# Nanobody edits against a Bacteroidota VRR-NUC domain-containing protein

Target, a VRR-NUC domain-containing protein from Bacteroidota: MKSLEGKLQTECFKWFRYAYPKYKKLFYAIPNGGSRNKIEAKNLKLQGVVPGVSDTCLAVPRNGYHGLYIEFKYGKNDLSDDQEEFLDEVKKQGYATAVVWTFDEFEKVITEYLK

Starting nanobody (both chains numbered sequentially): EVQLLESGGGLVQAGDSLRLSCAASGRTSSLQGMGWFRQAPGKEREFVAAISWLFGYTYYADSVKGRFTISRDNAKNTVYLQMNSLKPEDTAIYYCAASRSFFISELSTGNSYTYWGQGTQVTVSS

Here is the predicted structure of the unmutated complex.
Amino acid sequence: MKSLEGKLQTECFKWFRYAYPKYKKLFYAIPNGGSRNKIEAKNLKLQGVVPGVSDTCLAVPRNGYHGLYIEFKYGKNDLSDDQEEFLDEVKKQGYATAVVWTFDEFEKVITEYLK
Amino acid sequence: EVQLLESGGGLVQAGDSLRLSCAASGRTSSLQGMGWFRQAPGKEREFVAAISWLFGYTYYADSVKGRFTISRDNAKNTVYLQMNSLKPEDTAIYYCAASRSFFISELSTGNSYTYWGQGTQVTVSS
Repeated sequence: MKSLEGKLQTECFKWFRYAYPKYKKLFYAIPNGGSRNKIEAKNLKLQGVVPGVSDTCLAVPRNGYHGLYIEFKYGKNDLSDDQEEFLDEVKKQGYATAVVWTFDEFEKVITEYLK
Repeated sequence: EVQLLESGGGLVQAGDSLRLSCAASGRTSSLQGMGWFRQAPGKEREFVAAISWLFGYTYYADSVKGRFTISRDNAKNTVYLQMNSLKPEDTAIYYCAASRSFFISELSTGNSYTYWGQGTQVTVSS
């Protein structure tokens, strides 16, 4: 069963691929929190999975930024401590960051970033 | 868990300049906009200026356009309000505010701002 955040992310990717087809390979999900058994989760950590890494990245430089990380949230959910720390760290490295709770917020972030 | 600390207020003469600062601390990663509001005695709080954090777009009330400039320092999580050519009608308590929104229609009203500073007094004598 898909989460409400997962449904939002799916709709946002569907729109993005329709609206910006030339960038479809450059906007991608970073699968950090999928359900896995203990062995699989341990192997992913050993393979370099980092807690708190944002849900998605747009690998297109713009407006002096190296790229854009976007975290998806739904309802009253907010950033975890790990997510807050990650966003702060990549911001220091010259990346744009955004947290979106709705499709309208996502659309605005993308259209303004890619202007 | 976001704290906003204003500084730079004071008493000045008409025509003088003053620079307000607002430092944001705490869990600031979801903030997307910051603004300045002011409230004169017996009046409603009014919008002064706002800045979109991510994109740097600036927005000004008509009464301050050309005289006030809002800017940001991302490294310090700080916004500034440079107030030039001050007039007695600029006398007010100036409040810094922070928002998760970067929509222009929301940044020009107080309703989108979740976090507020305690305010700093600006008094402009004639």

All structures and binding outcomes described here came from a predictive model, and none was measured.

## 1. L54→I and F102→S

The first candidate combined L54→I in CDR2 with F102→S in CDR3, and predicted affinity fell sharply from that of the starting design. Binder L54 had rested against target Y65 and A96, while binder F102 had covered E105, K108 and V109 on a target helix. The candidate could not be placed reliably on the target. Trading a large ring for a small hydroxyl was the more drastic change, although the two edits were not separated.

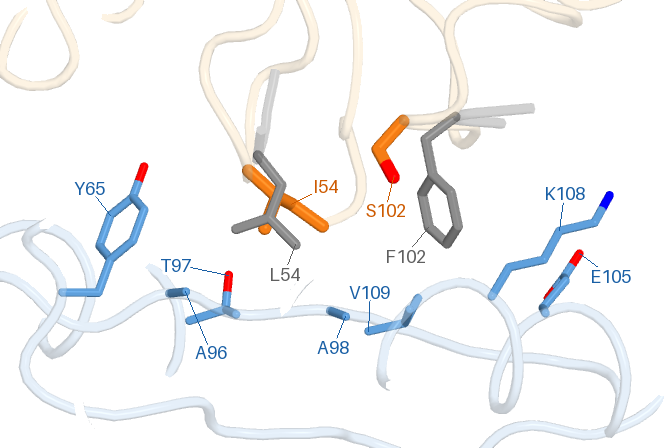
L54→I and F102→S near target Y65, A96, E105, K108 and V109, with old side chains gray, new ones orange and target residues blue. Each close-up shows one of several predicted models, with close polar atoms joined by dashes; the text goes by what most predictions agree on, which may be fewer bonds.

## 2. Y57→F

Y57→F, in CDR2, was predicted to be damaging. The tyrosine had both lain against target E112 and hydrogen-bonded to it. Phenylalanine kept the ring contact but lost the bond. Because the two residues differ only by a hydroxyl, the result suggested that a donor to this glutamate was valuable.

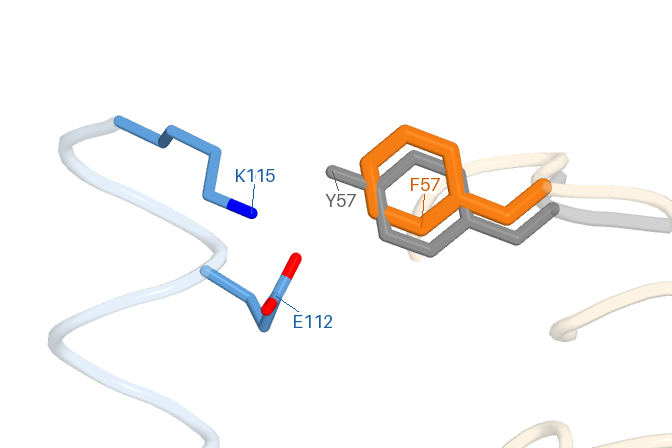
Y57→F beside target E112 and K115.

## 3. R27→E and F102→L

With R27→E in CDR1 and F102→L in CDR3, computed binding went down steeply. Binder R27 had formed a salt bridge with target D81, hydrogen-bonded to the backbone of target L79 and leaned on target E84. No dependable pose emerged for the candidate. A glutamate facing this acidic patch would probably be repelled, but the loss of the ring at binder position 102 may also have contributed.

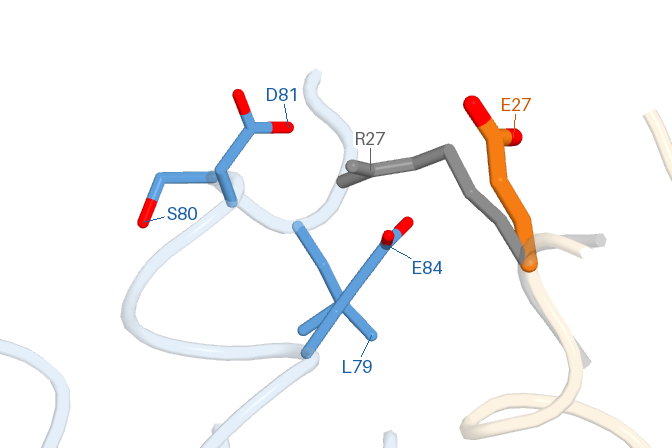
R27→E near target L79, S80, D81 and E84.

## 4. L54→R and F55→T

The CDR2 edits L54→R and F55→T gave a much lower predicted affinity. The original pair had formed a hydrophobic surface, with L54 against target Y65 and A96, and F55 against target V109, E112 and Y113. The new binding mode was uncertain. A charged residue and a short polar one plausibly suited this largely nonpolar region poorly.

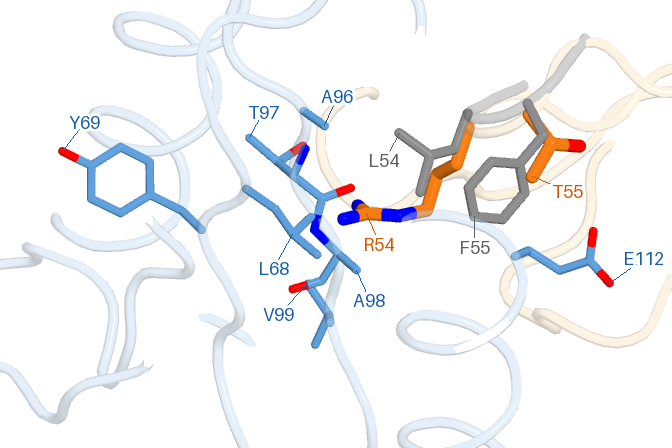
L54→R and F55→T, laid onto the earlier design's pose, near target A96, A98, V99 and E112.

## 5. R27→G and S29→G

Predicted affinity fell when R27→G and S29→G were made together in CDR1. Binder S29 had hydrogen-bonded to target E84 and touched target L87, next to the salt bridge made by binder R27. The model did not settle on a pose. Two glycines removed both side chains and probably loosened the loop. The starting design remained the running best.

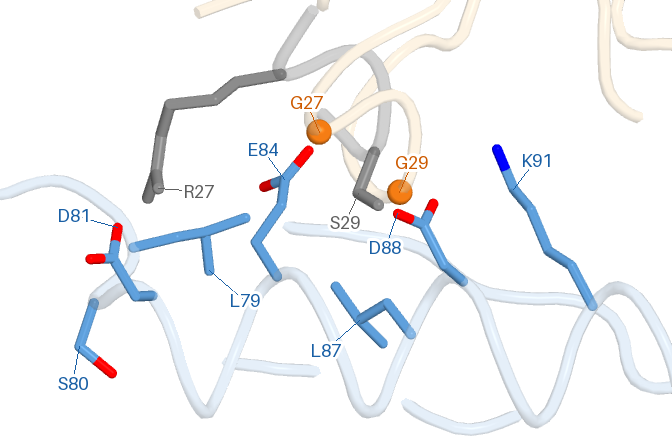
S29→G and R27→G near target L79, D81, E84 and L87.

## 6. S29→A and L54→I

Predicted affinity rose with S29→A and L54→I. Binder A29 gave up the serine's hydroxyl bonding, but stayed against target E84 and L87 and made backbone hydrogen bonds to target E84 and K91. Binder I54 met A98 on a target strand in place of Y65 and A96. Binder S30 also gained contact with target L79, and binder Q32 with target V99.

A methyl group may have suited the surface beside target L87, though neither edit could be credited alone. Since L54→I was also in candidate 1, that earlier loss now pointed toward F102→S. Both edits were carried into the running best.

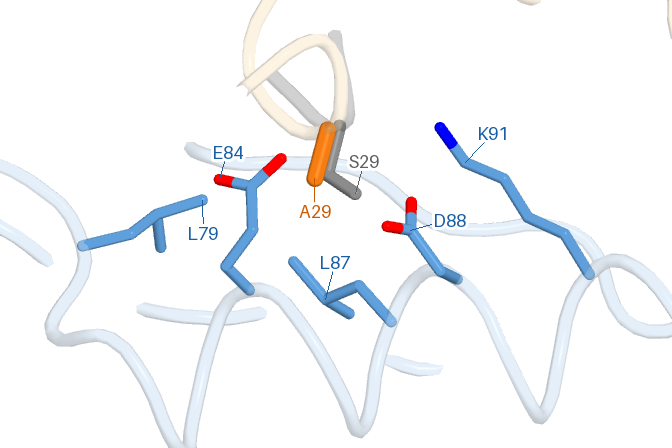
S29→A near target L79, E84, L87 and K91.

## 7. W53→L

W53→L, in CDR2, was predicted to be advantageous. Neither residue made lasting contact with the target, and neighbouring binder I54 lost its contact with target A98. The contacts therefore did not explain the gain, which may have arisen indirectly from loop shape. The edit was kept.

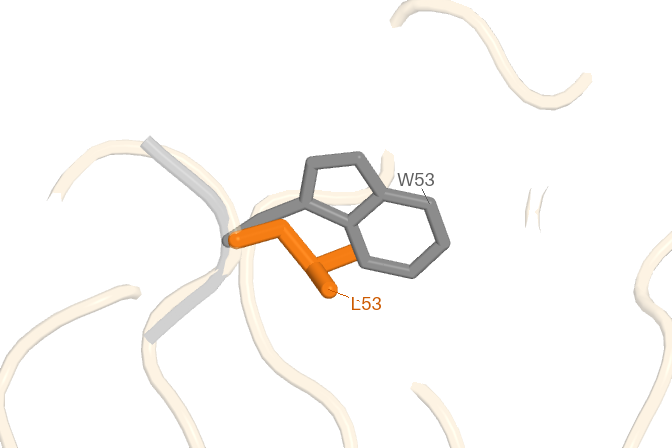
W53→L, with no target residue close enough to be drawn.

## 8. R27→M and Y57→N

For the candidate carrying R27→M and Y57→N, predicted affinity was lower than for the running best. Binder R27 had by then formed salt bridges with both target D81 and E84, in addition to its bond to the target L79 backbone. Methionine retained only the nonpolar contact with E84. Binder N57 still hydrogen-bonded to target E112 but had no ring to lay against it. Each replacement thus preserved only part of the original role, and either could account for the decline.

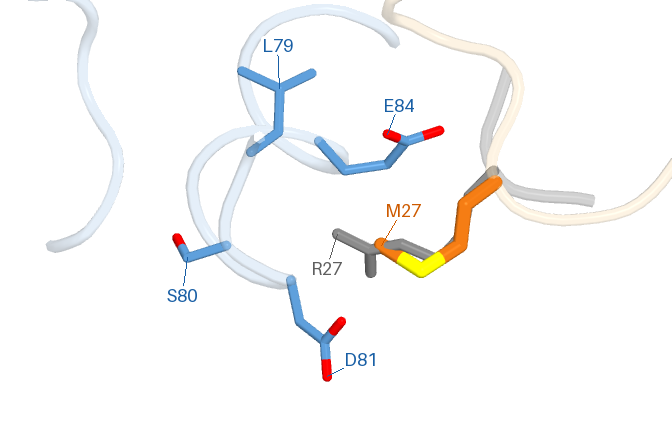
R27→M beside target L79, S80, D81 and E84.

## 9. R27→D and S30→T

R27→D with S30→T was predicted to be severely damaging, and the candidate lacked a trustworthy pose. As in candidate 3, an acid replaced the arginine facing target D81 and E84, making charge repulsion a likely cause. Threonine also added a branch where binder S30 had touched target L79, but its share of the effect was unknown.

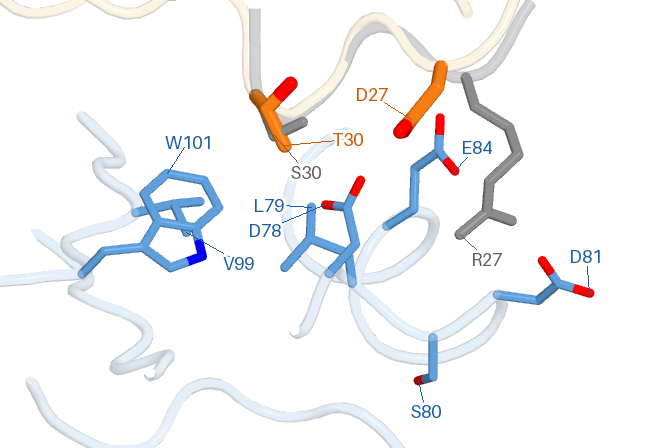
R27→D and S30→T near target D78, L79, D81 and E84.

## 10. A29→F and R100→G

A29→F in CDR1 and R100→G in CDR3 brought a large fall in predicted affinity. Binder A29 had sat close against target E84 and L87, and binder R100 had lain along target W101. The new geometry could not be assigned with confidence. A phenyl ring may have been too bulky for the alanine's site, while glycine removed the long side chain that had met the tryptophan.

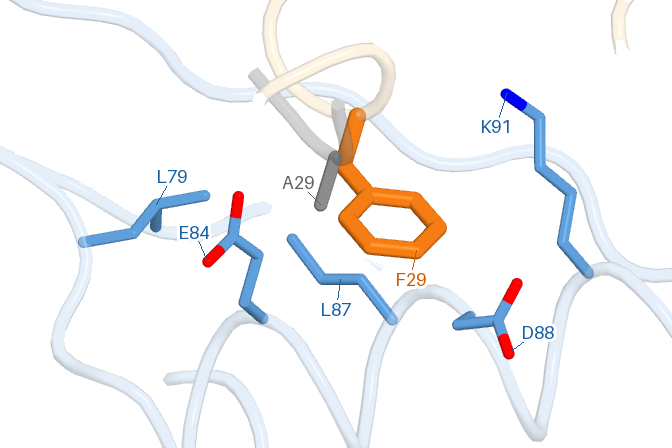
A29→F near target E84, L87, D88 and K91.

## 11. S30→R and F55→Y

Computed binding went down markedly with S30→R and F55→Y. Binder R30 formed a salt bridge with target D78 in place of the serine's contact with target L79. Binder F55 had lain against target K108, V109 and E112, whereas the tyrosine met E112 and Y113 and hydrogen-bonded to the V109 backbone. Binder I54 gained a backbone bond to target Y65, but binder Y57 lost its bond to target E112.

The added polar interactions apparently failed to make up for the contacts they displaced, and the running best was unchanged.

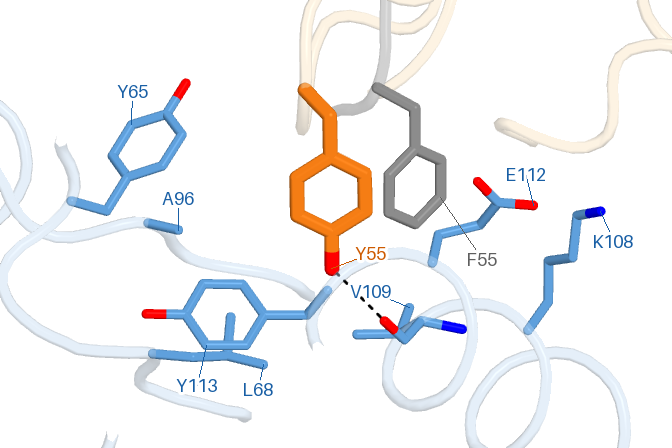
F55→Y near target Y65, K108, V109, E112 and Y113.

## 12. S52→N and F102→I

Predicted affinity was higher with S52→N in CDR2 and F102→I in CDR3. Binder position 52 had no persistent contact with the target before or after. Binder I102 stayed against target E105 and K108 but no longer reached V109, and binder I54 regained target A98.

An aromatic ring was evidently not required at position 102, where a branched aliphatic residue could meet the hydrocarbon portions of the charged target side chains. The contacts did not reveal which edit produced the gain. Both entered the running best.

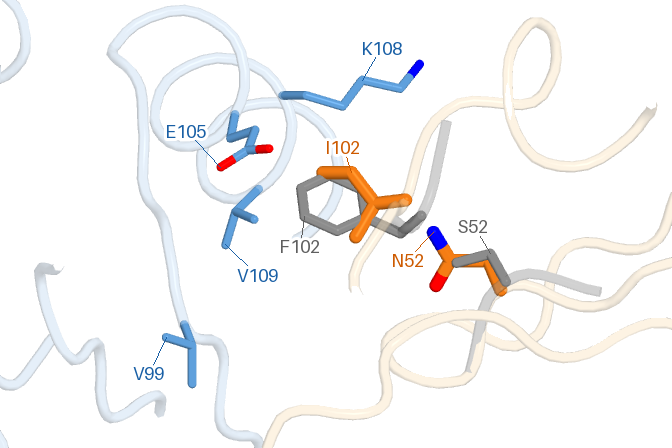
F102→I and S52→N near target V99, E105, K108 and V109.

## 13. T28→M and F55→L

The pair T28→M and F55→L lowered predicted affinity. Binder M28 kept the threonine's hydrogen bond to target E84, which came from the binder backbone. Binder L55 retained target E112 and Y113 and reached Y65, but lost V109. The bond between binder Y57 and target E112 also disappeared. These losses implicated the CDR2 edit, without excluding an effect of the methionine.

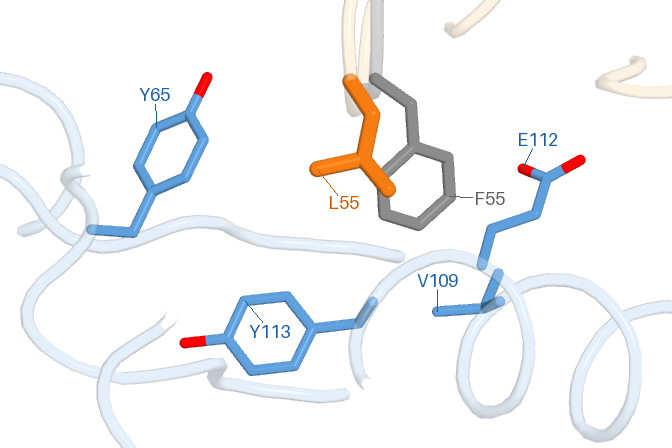
F55→L near target Y65, V109, E112 and Y113.

## 14. F55→V and F103→L

F55→V together with F103→L was predicted to be highly damaging. Binder V55 touched target E112 and Y113 but fell short of V109. In CDR3, F103 had spanned target D104, E105 and K108, whereas leucine reached only K108. Binder N52 gained a hydrogen bond to target E112 as binder Y57 lost its own. Shrinking both aromatic residues probably left too little of this target helix covered.

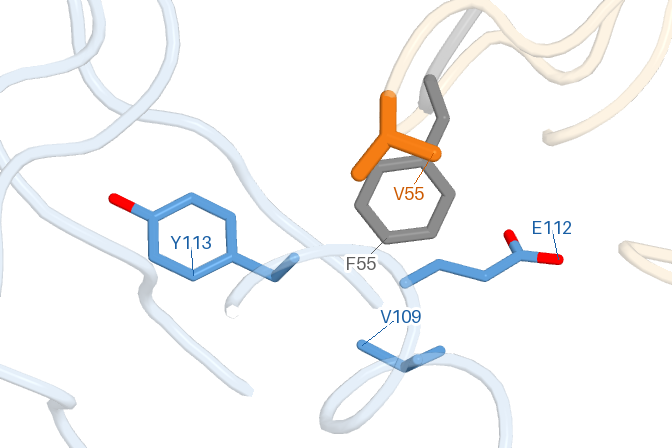
F55→V beside target V109, E112 and Y113.

## 15. A29→G

With A29→G alone, predicted affinity fell. Glycine kept the backbone hydrogen bond to target E84, but lost the bond to target K91 and the close fit against target E84 and L87. The alanine methyl appeared to fill useful space and may also have steadied CDR1. Together with candidate 10, this suggested a site suited to a small side chain.

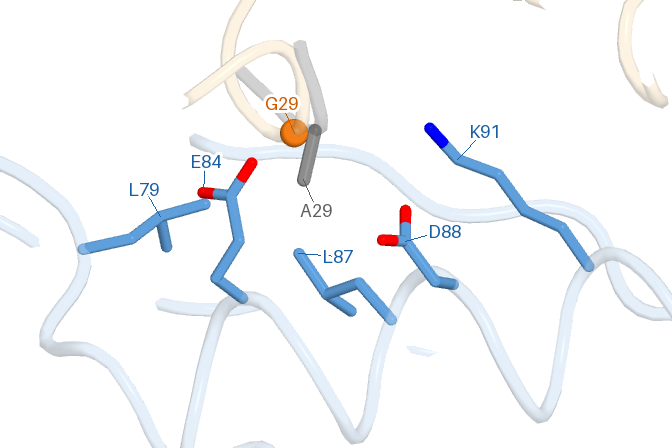
A29→G near target L79, E84, L87 and K91.

## 16. F103→S

Computed binding went down after the single edit F103→S. The phenylalanine had stretched across target D104, E105 and K108, and serine held on to none of them. Although all three are charged, their hydrocarbon portions seemed better served by a broad ring than by a short polar group.

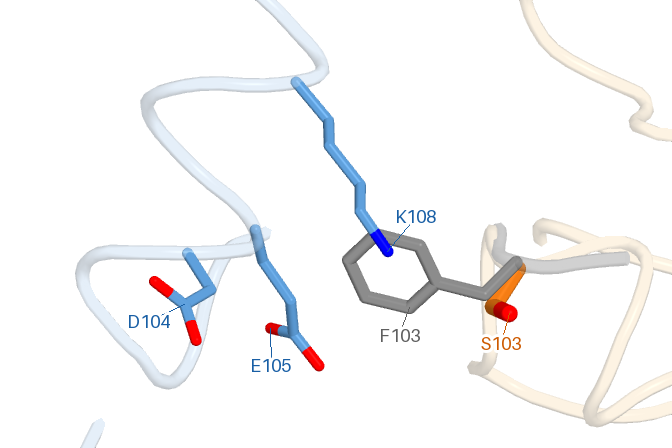
F103→S beside target D104, E105 and K108.

## 17. T28→P and F103→Y

T28→P combined with F103→Y raised predicted affinity. Proline, which lacks a backbone NH, lost the hydrogen bond to target E84 and only grazed target E84 and K91. Binder Y103 lost contact with target D104, but kept its ring against E105 and K108 and added a hydrogen bond to the E105 backbone.

The new bond may have helped, as may a stiffer CDR1, but the edits were not tested separately. This candidate became the running best.

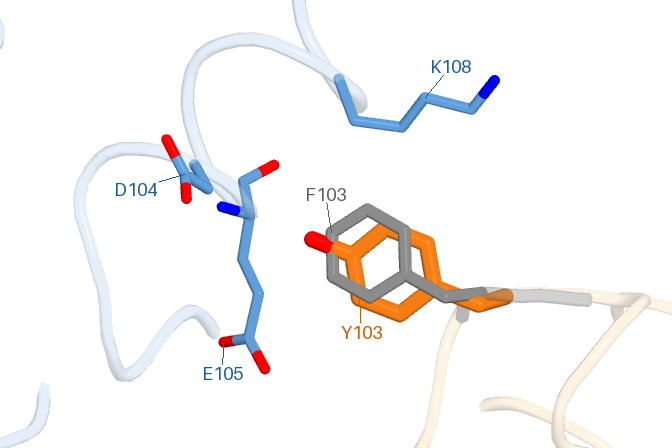
F103→Y beside target D104, E105 and K108.

## 18. F55→L

F55→L, this time alone, gave a lower predicted affinity. Leucine stayed against target E112 and Y113 but again lost V109. The isolated edit supported the reading of candidates 13 and 14, that smaller aliphatic residues did not span this patch as phenylalanine did. It was not kept.

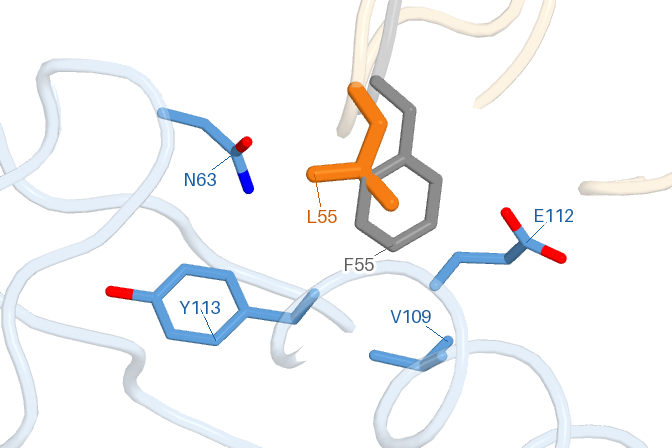
F55→L near target N63, V109, E112 and Y113.

## Final design and target preferences

Candidate 17 was the best design overall. It carried T28→P, S29→A, S52→N, W53→L, L54→I, F102→I and F103→Y, and its predicted affinity was far higher than at the start.

Final sequence: EVQLLESGGGLVQAGDSLRLSCAASGRPASLQGMGWFRQAPGKEREFVAAINLIFGYTYYADSVKGRFTISRDNAKNTVYLQMNSLKPEDTAIYYCAASRSIYISELSTGNSYTYWGQGTQVTVSS

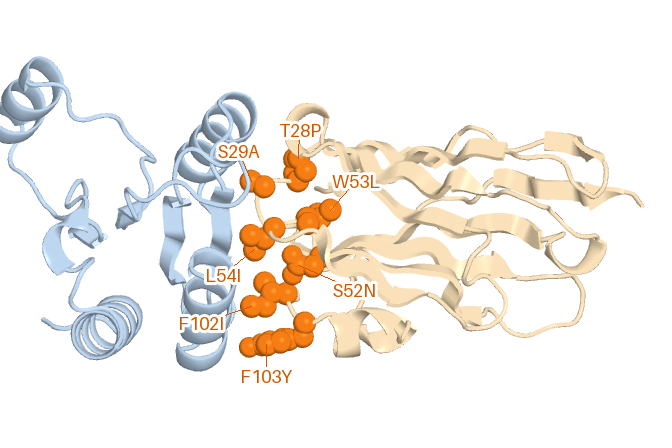
The whole final complex, with the target pale blue, the binder pale orange and side chains that differ from the start as orange spheres.

The final interface was modelled with confidence. Alongside the edited sites, binder Q32 hydrogen-bonded to the target V99 backbone. The framework also took part, with binder R72 and N74 bonded to target Y65, binder N77 bonded to target D88, and binder A75 against target K92.

In CDR1, the predictions favored arginine at position 27, facing the acidic target D81 and E84, and a small side chain, alanine, at 29 beside target L87. In CDR2, they favored a hydrophobic residue at 54 near target A98 and phenylalanine at 55 across target V109, E112 and Y113. Tyrosine at 57 offered target E112 both a ring and a donor. In CDR3, the best design retained R100 against target W101 and covered target E105 and K108 with isoleucine at 102 and an aromatic ring at 103.

Single edits argued against glycine at binder position 29, leucine at 55, phenylalanine at 57 and serine at 103. Paired edits argued, less directly, against acids at 27, bulk at 29, short polar residues at 55 or 102, and new polar contacts gained at the expense of a close fit.